Q: What chemical problem does this site pose?

A: The target is a MarR family transcriptional regulator from Methanomicrobiales, possibly one domain of it. The site mixes charged side chains with nonpolar patches across loops, strands and a helix, so a binder must cover the greasy parts without burying charges unpartnered. All structures and outcomes here are computed from models, not measured.

Q: The binder is a nanobody, and both chains are numbered sequentially.

Target: MYDLVSFVGRGGVRRRVIKGLIKPNSPTDLAKQLDIERSTVSRVILELAEKGLVECLTPDSRMGRYYRTTEIGRKVIDVIEGKGE

Starting binder: QVQLVESGGGLVQTGDSLRLSCAASGRTFSIGDMGWFRQAPGKERELVAAITRDGGFAYYADFAKGRFTISRDNAKNMLYLRMSSLKPEDTAVYYCAAQGPKYTSWTAKNFDYWGQGTQVTVSS

The predicted pose of the binder on its target:
């Protein structure tokens, strides 16, 4: 938990991406919504997925994948935003 | 603690439309995301469509895009699949499935509750 909070908290893009996946979203649409390059968003999504903070909802899809923040990812967001308590 | 019962299956012809319904009962307040899966003889069960708890986002498998519509009515505890332009390849047993309150992927093993299935047969 502490390592995950630090990992996300150090990166402004990581924070924006993990929050943007609270509802299911694709890398393409999320990049457009955040005004960030798609390659950057895709890389950050994979980093967050590796840490168990987001997950692919549609792993068997060949055309377009959707991601959503996991329960652990939501807890990390709560800690980071509660840090400004 | 949740029961799901499908209805609306049957024998139809190529090009027909059909609406599947799924009634949920029991501890329905704990139901999260829902989906429709299908399984043809000799094939693996596959996701047809999934919908988030609040109904705000729907996903469709490639074969279903443009032909099928998933929807849910949380006040009535109903899940629907409207199928149009049916093809013989759509012949399968269709299952209603639901997740508990966890946020997880829409693979079959992550669905906690399943109906008994309803047969859809599409003749040429």
């Amino acid at each position: 938990m502490y390592d995950l909070v630090s990992f996300v908290g150090r990166g402004g893009v990581r924070r924006r991406v993990i929050k943007g996946l609270i509802k299911p979203n694709s890398p393409t649409d999320l990049a457009k919504q955040l005004d960030i390059e798609r390659s950057t968003v895709s890389r950050v999504i994979l980093e967050l997925a590796e840490k168990g903070l987001v997950e692919c909802l549609t792993p068997d899809s060949r055309m377009g994948r959707y991601y959503r923040t996991t329960e652990i990812g939501r807890k990390v967001i709560d800690v980071i935003e509660g840090k400004g308590e | 603690q949740v029961q799901l019962v499908e209805s609306g299956g049957g024998l139809v012809q190529t090009g027909d439309s059909l609406r599947l319904s799924c009634a949920a009962s029991g501890r329905t307040f704990s139901i999260g995301d829902m989906g429709w899966f299908r399984q043809a003889p000799g094939k693996e069960r596959e996701l047809v469509a999934a919908i988030t708890r609040d109904g705000g986002f729907a996903y469709y498998a490639d074969f279903a895009k443009g032909r099928f519509t998933i929807s849910r009515d949380n006040a009535k505890n109903m899940l629907y699949l409207r199928m149009s332009s049916l093809k013989p390849e759509d012949t399968a047993v269709y299952y209603c499935a639901a997740q508990g309150p966890k946020y997880t992927s829409w693979t079959a093993k992550n669905f906690d509750y399943w109906g008994q299935g309803t047969q859809v047969t599409v003749s040429s």

The start is the first reference. Are Y to R at position 103 and W to F at position 106 likely to hurt predicted binding?

A: Yes, they likely hurt it. In the binder's CDR3, Y103 lies against target R68, E71 and R74, while arginine keeps only R68. F106 retains the backbone hydrogen bond to target L57 but loses T58, and binder T52 leaves target P24. Lost packing may explain the decline.

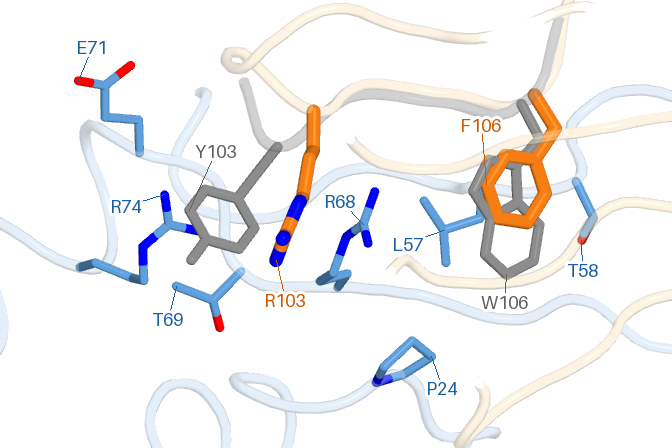
Y to R at position 103 and W to F at position 106 near target L57, T58, R68, E71 and R74, with old side chains gray, new ones orange and the target blue. Throughout, dashed lines are the polar contacts of just the one model drawn; some don't hold up in repeat predictions, and the text doesn't count them.

Q: After F to S at position 29 and P to L at position 101, does predicted binding go down?

A: No, it stays about level. Neither position, in CDR1 and CDR3 respectively, touches the target consistently before or after. The start remains the reference.

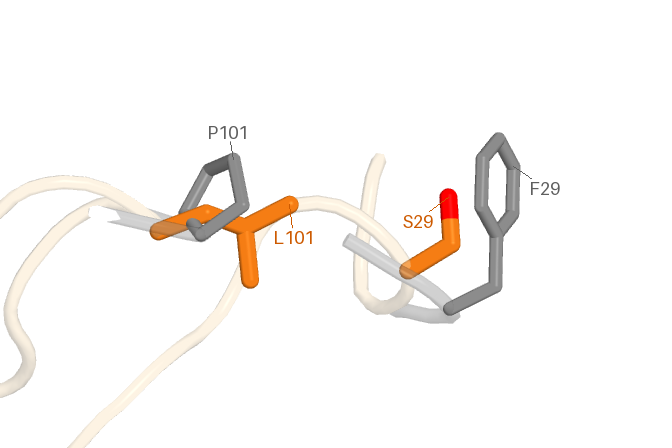
F to S at position 29 and P to L at position 101, with no target residue close enough to show.

Q: Is weaker binding predicted with Y to Q at position 59 and D to N at position 112?

A: No, better binding is predicted, and this becomes the reference. In CDR2, Y59 rests on target T58 and Y66. Glutamine touches M63 and Y66, its amide hydrogen bonding to the latter. In the framework, binder L47 gains target M63 and binder D62 forms a backbone hydrogen bond with target R62. Q59 seems the likelier cause, since N112 in CDR3 makes no lasting contact, but neither is tested alone.

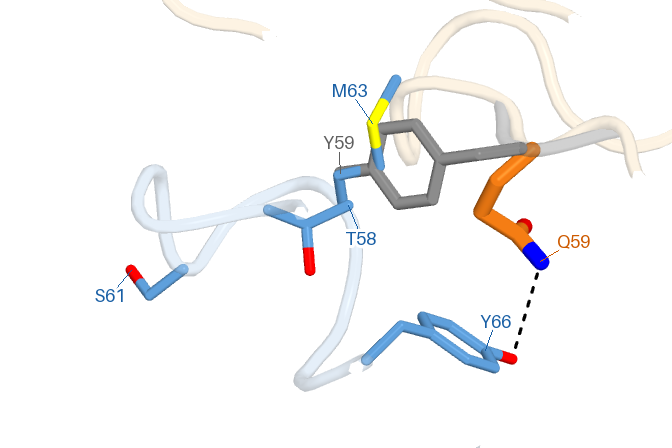
Y to Q at position 59, with target T58, M63 and Y66.

Q: Judge I to L at position 31 with G to D at position 56: does predicted binding drop?

A: No, it holds roughly steady, and neither is kept. Position 31 in CDR1 stays off the target. D56 in CDR2 adds a salt bridge to target K23, and binder K102 gains E71. The cost of stripping water from the charges may cancel the bridge's benefit.

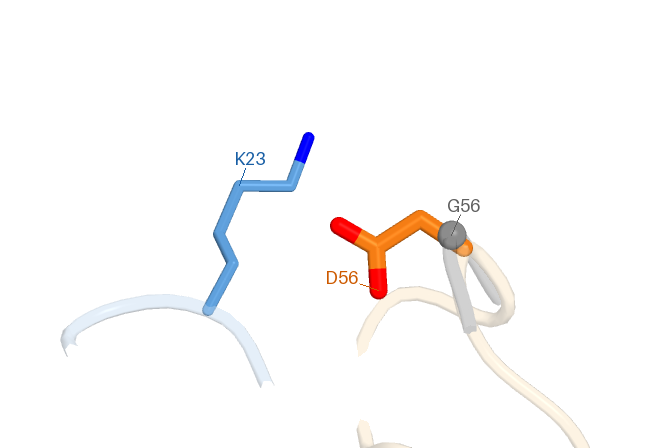
G to D at position 56, with target K23.

Q: Are Q to I at position 59 and Y to S at position 103 likely to harm the modelled interaction?

A: Yes, they probably weaken it. I59 contacts target T58, M63 and Y66 but cannot hydrogen bond through its side chain. Y103 in the reference covers target R68 and R74, with a backbone hydrogen bond to E71, whereas little serine only grazes E55 and R68. Binder D62 also loses target R62, and binder S105 loses its bond to E55.

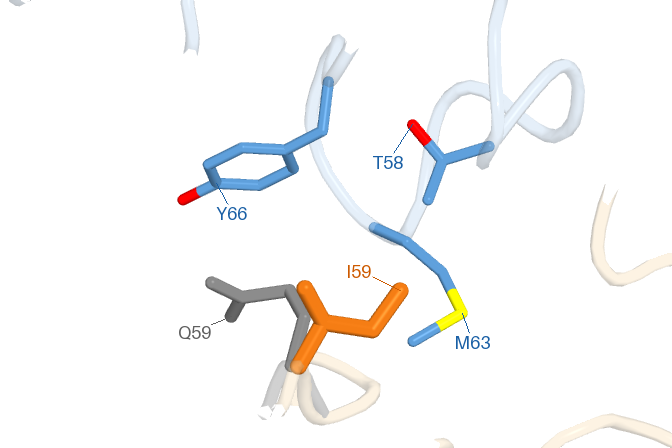
Q to I at position 59, with target T58, M63 and Y66.

Q: With D to L at position 33 and F to I at position 57, does modelled binding go down?

A: Yes, a long way, and no reliable complex emerges. Binder D33 in CDR1 forms a salt bridge with target R68, which leucine cannot do. Binder F57 in CDR2 spreads its ring over target P24, L57 and Y66, a patch isoleucine may fill poorly.

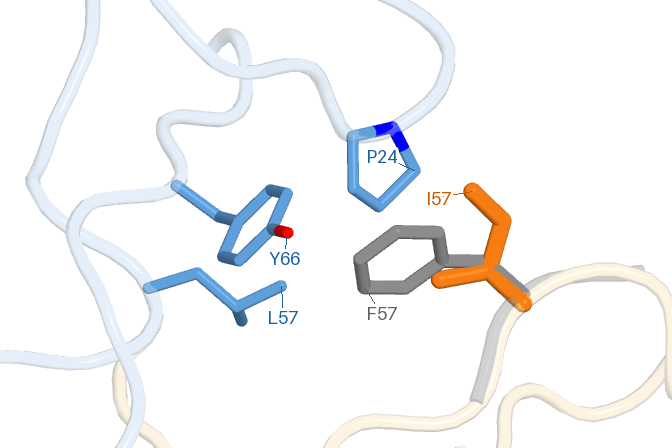
F to I at position 57, laid onto the reference pose beside target P24, L57 and Y66.

Q: Would one expect a loss from G to D at position 56, P to S at position 101 and A to E at position 108?

A: No, comparable binding is expected, so the reference stays. D56 again pairs with target K23 without evident benefit. The CDR3 positions 101 and 108 have no regular target partner with either residue.

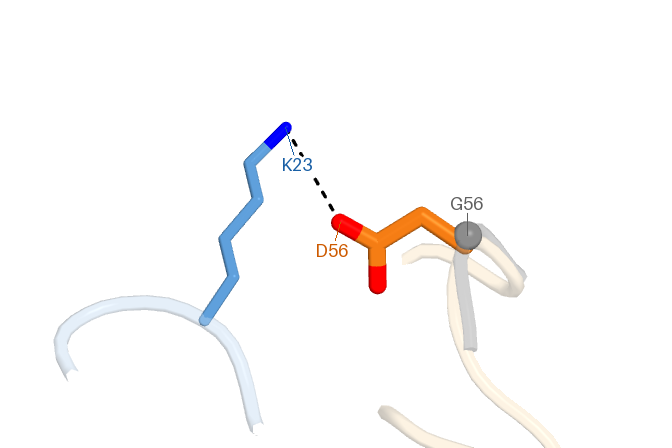
G to D at position 56 beside target K23.

Q: Judge T to N at position 52, Y to F at position 103 and S to K at position 105: does computed binding drop?

A: Yes, sharply. In CDR2, T52 sits on target P24, while asparagine only brushes P24 and R68. F103 keeps target R68 and R74 but loses the bond to E71. In CDR3, S105 touches target L57 and hydrogen bonds to E55, whereas lysine reaches only P59. Binder Q59 and D62 lose their hydrogen bonds too, and new contacts from Q59 and binder K65 evidently do not compensate.

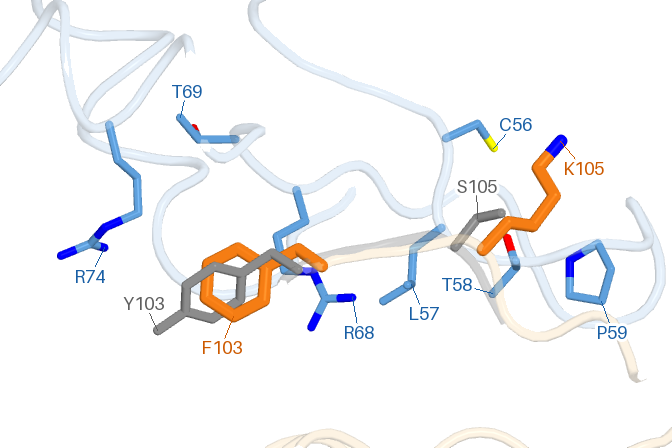
Y to F at position 103 and S to K at position 105, with target L57, P59, R68 and R74.

Q: Are D to L at position 33, F to L at position 57 and Y to L at position 103 likely to hurt?

A: Yes, probably severely. The model finds no convincing placement. The charge facing target R68 disappears along with the rings that cover P24, L57 and Y66 on one side and R68 and R74 on the other, so no single leucine can be blamed.

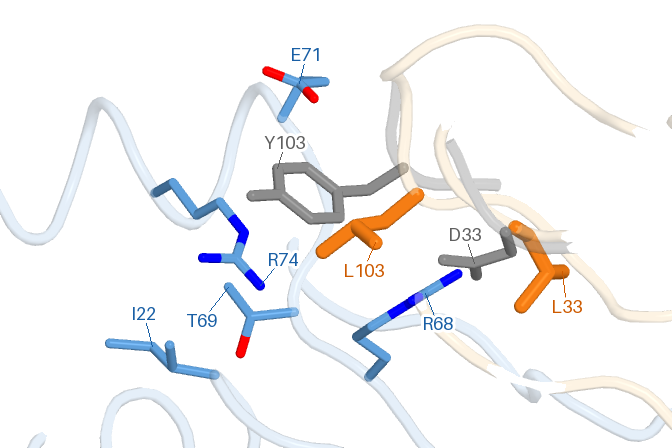
D to L at position 33 and Y to L at position 103, laid onto the reference pose near target R68, E71 and R74.

Q: After I to L at position 31 and A to E at position 108, does predicted binding fall?

A: No, it rises, and both join the reference. Neither position holds a target contact before or after, so the contacts do not explain the gain. Each has appeared in a different, neutral candidate, and neither can take the credit alone.

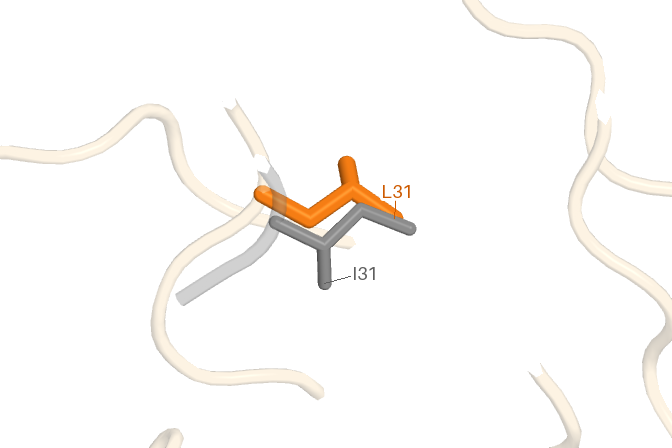
I to L at position 31, with no target residue near enough to draw.

Q: Is poorer binding expected from S to K at position 105 and W to I at position 106?

A: Yes, far poorer binding is expected, with no dependable pose. Binder S105 and W106 lie along target E55, L57 and T58, making backbone hydrogen bonds. A long lysine may fit badly here, and branched isoleucine lacks tryptophan's broad face.

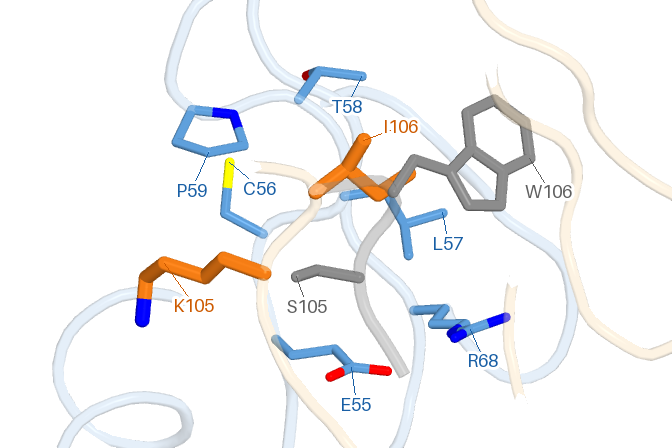
S to K at position 105 and W to I at position 106, with target E55, L57, T58 and P59.

Q: Judge D to W at position 33 with F to L at position 57: does modelled binding drop?

A: Yes, steeply, and the binder's position becomes uncertain. Bulky, neutral tryptophan cannot form the salt bridge to target R68, and leucine offers no flat ring to target P24, L57 and Y66.

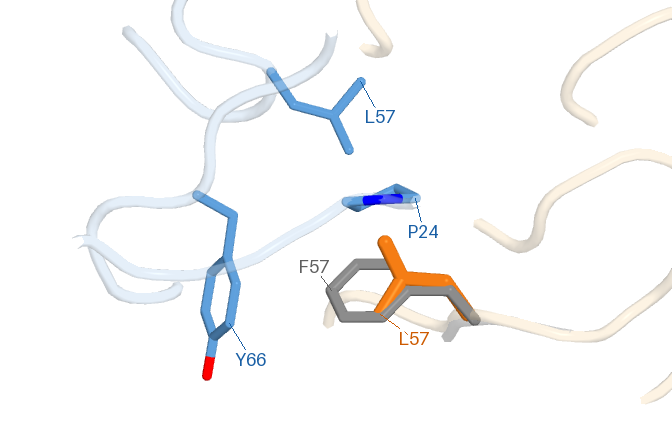
F to L at position 57, overlaid on the reference pose with target P24, L57 and Y66.

Q: Are F to V at position 57 and K to N at position 102 likely to damage predicted binding?

A: Yes, the predicted damage is large. Valine keeps target Y66 but loses P24 and L57. Position 102 in CDR3 only skims target E71 either way, which points toward the missing ring, although a positive charge goes too. Binder D62 and Y103 lose their backbone hydrogen bonds, despite new contacts from binder Q59 and K65.

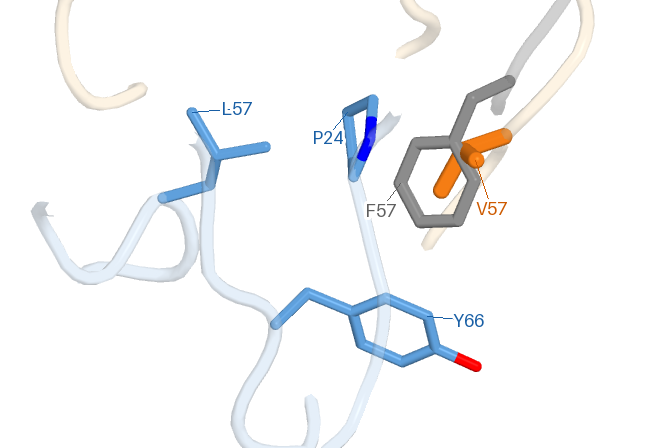
F to V at position 57, with target P24, L57 and Y66.

Q: After D to E at position 33 and Y to F at position 103, does computed binding go down?

A: Yes, a great deal. E33 preserves the salt bridge to target R68, but F103 retains only R74, losing R68 and the bond to E71. The longer acid or the missing hydroxyl may shift the fit around R68.

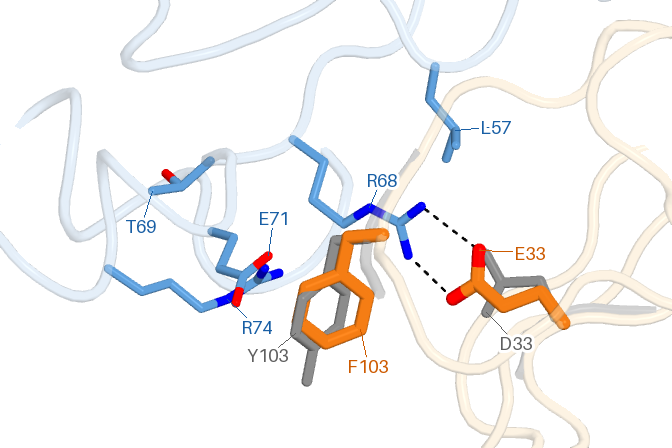
D to E at position 33 and Y to F at position 103, near target R68, E71 and R74.

Q: Is weaker binding predicted with Y to L at position 103, T to K at position 104 and S to P at position 105?

A: No, stronger binding is predicted, and these CDR3 mutations all carry forward. L103 keeps tyrosine's contacts and adds packing against target E71. K104 preserves threonine's backbone hydrogen bond to target R68. P105 gives up serine's bond to target E55 but nestles against E55, L57 and P59. Closer packing and a stiffer loop are plausible causes, though no mutation is isolated.

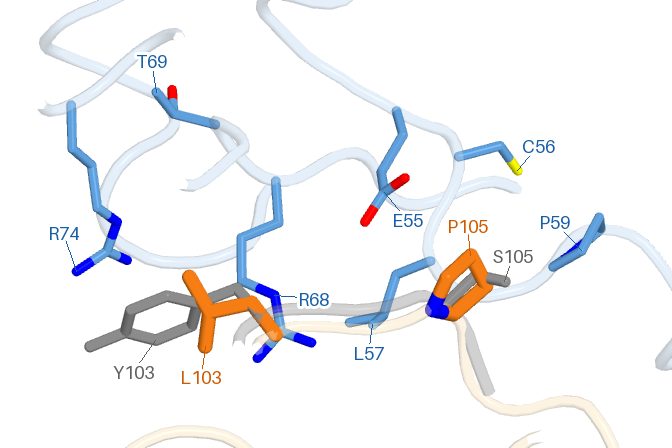
Y to L at position 103 and S to P at position 105, with target E55, L57, P59, R68 and R74.

Q: Judge F to H at position 57 with L to R at position 103: does predicted binding drop?

A: Yes, heavily, leaving no trustworthy pose. Histidine is smaller and more polar than the ring covering target P24, L57 and Y66. Arginine replaces leucine's packing beside target R68 and R74 with a positive charge they may repel.

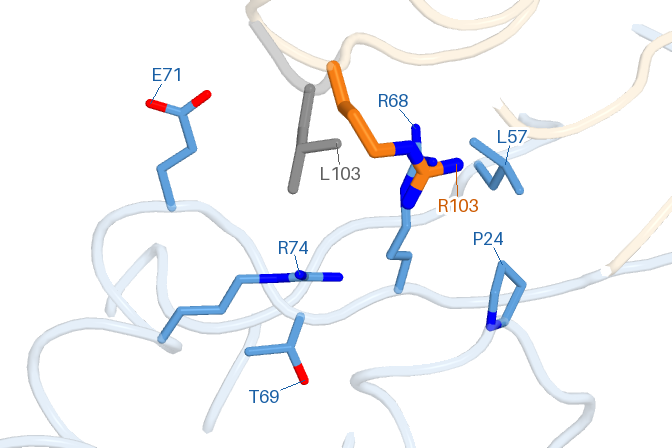
L to R at position 103, laid onto the reference pose near target R68, E71 and R74.

Q: Are D to E at position 33 and P to A at position 105 likely to hurt?

A: Yes, they likely do. The salt bridge to target R68 survives. A105 still touches target L57 and P59 but trades packing on E55 for a backbone hydrogen bond, and binder T52 loses target P24. A looser loop or an overlong acid could be responsible.

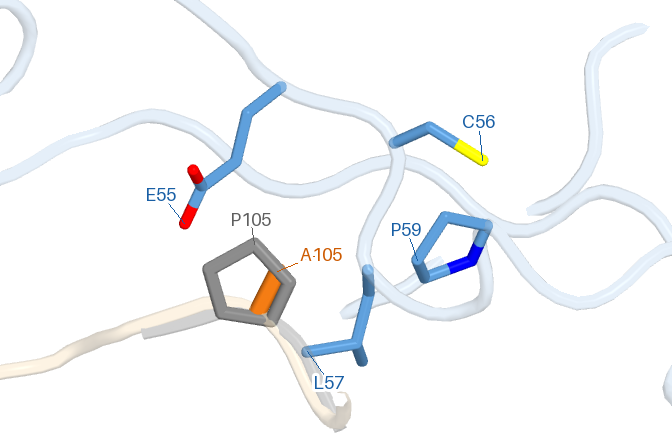
P to A at position 105, with target E55, L57 and P59.

Q: With F to S at position 57 and L to S at position 103, does modelled binding go down?

A: Yes, drastically, and the model cannot settle on a complex. Small, polar serines presumably leave both target patches uncovered: P24, L57 and Y66, and R68, E71 and R74.

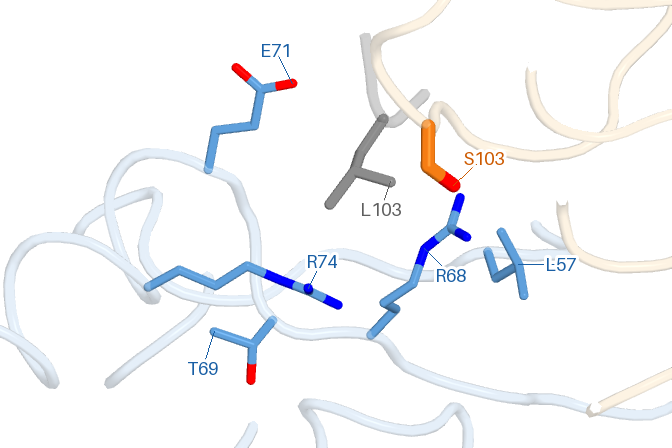
L to S at position 103, overlaid on the reference pose with target R68, E71 and R74.

Q: Which design is best overall?

A: The reference carrying L31, Q59, L103, K104, P105, E108 and N112, which is predicted to bind far better than the start, with a confidently modelled interface.

Final binder: QVQLVESGGGLVQTGDSLRLSCAASGRTFSLGDMGWFRQAPGKERELVAAITRDGGFAQYADFAKGRFTISRDNAKNMLYLRMSSLKPEDTAVYYCAAQGPKLKPWTEKNFNYWGQGTQVTVSS

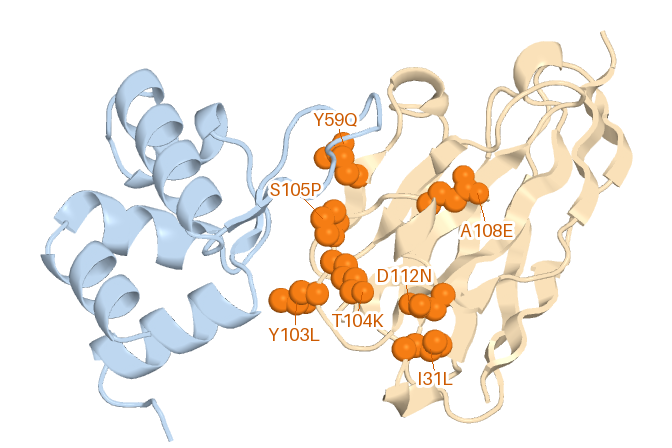
The whole final complex, target pale blue and binder pale orange, with side chains that differ from the start as orange spheres.

Q: What does this target want from a binder?

A: The predictions favor a short acid, D33, facing target R68, and a nonpolar ring, F57, across target P24, L57 and Y66. Beside them, they favor Q59 hydrogen bonding to target Y66. In CDR3, they favor L103 against target R68, E71 and R74, followed by K104, compact P105 and broad W106, with backbone hydrogen bonds from binder positions 104 and 106 to target R68 and L57.

They disfavor candidates that replace binder D33, F57 or W106, put arginine, serine or phenylalanine at 103, or put lysine at 105, while an added salt bridge to target K23 brings no evident gain. Since mutations always come in combinations, each of these preferences is an inference.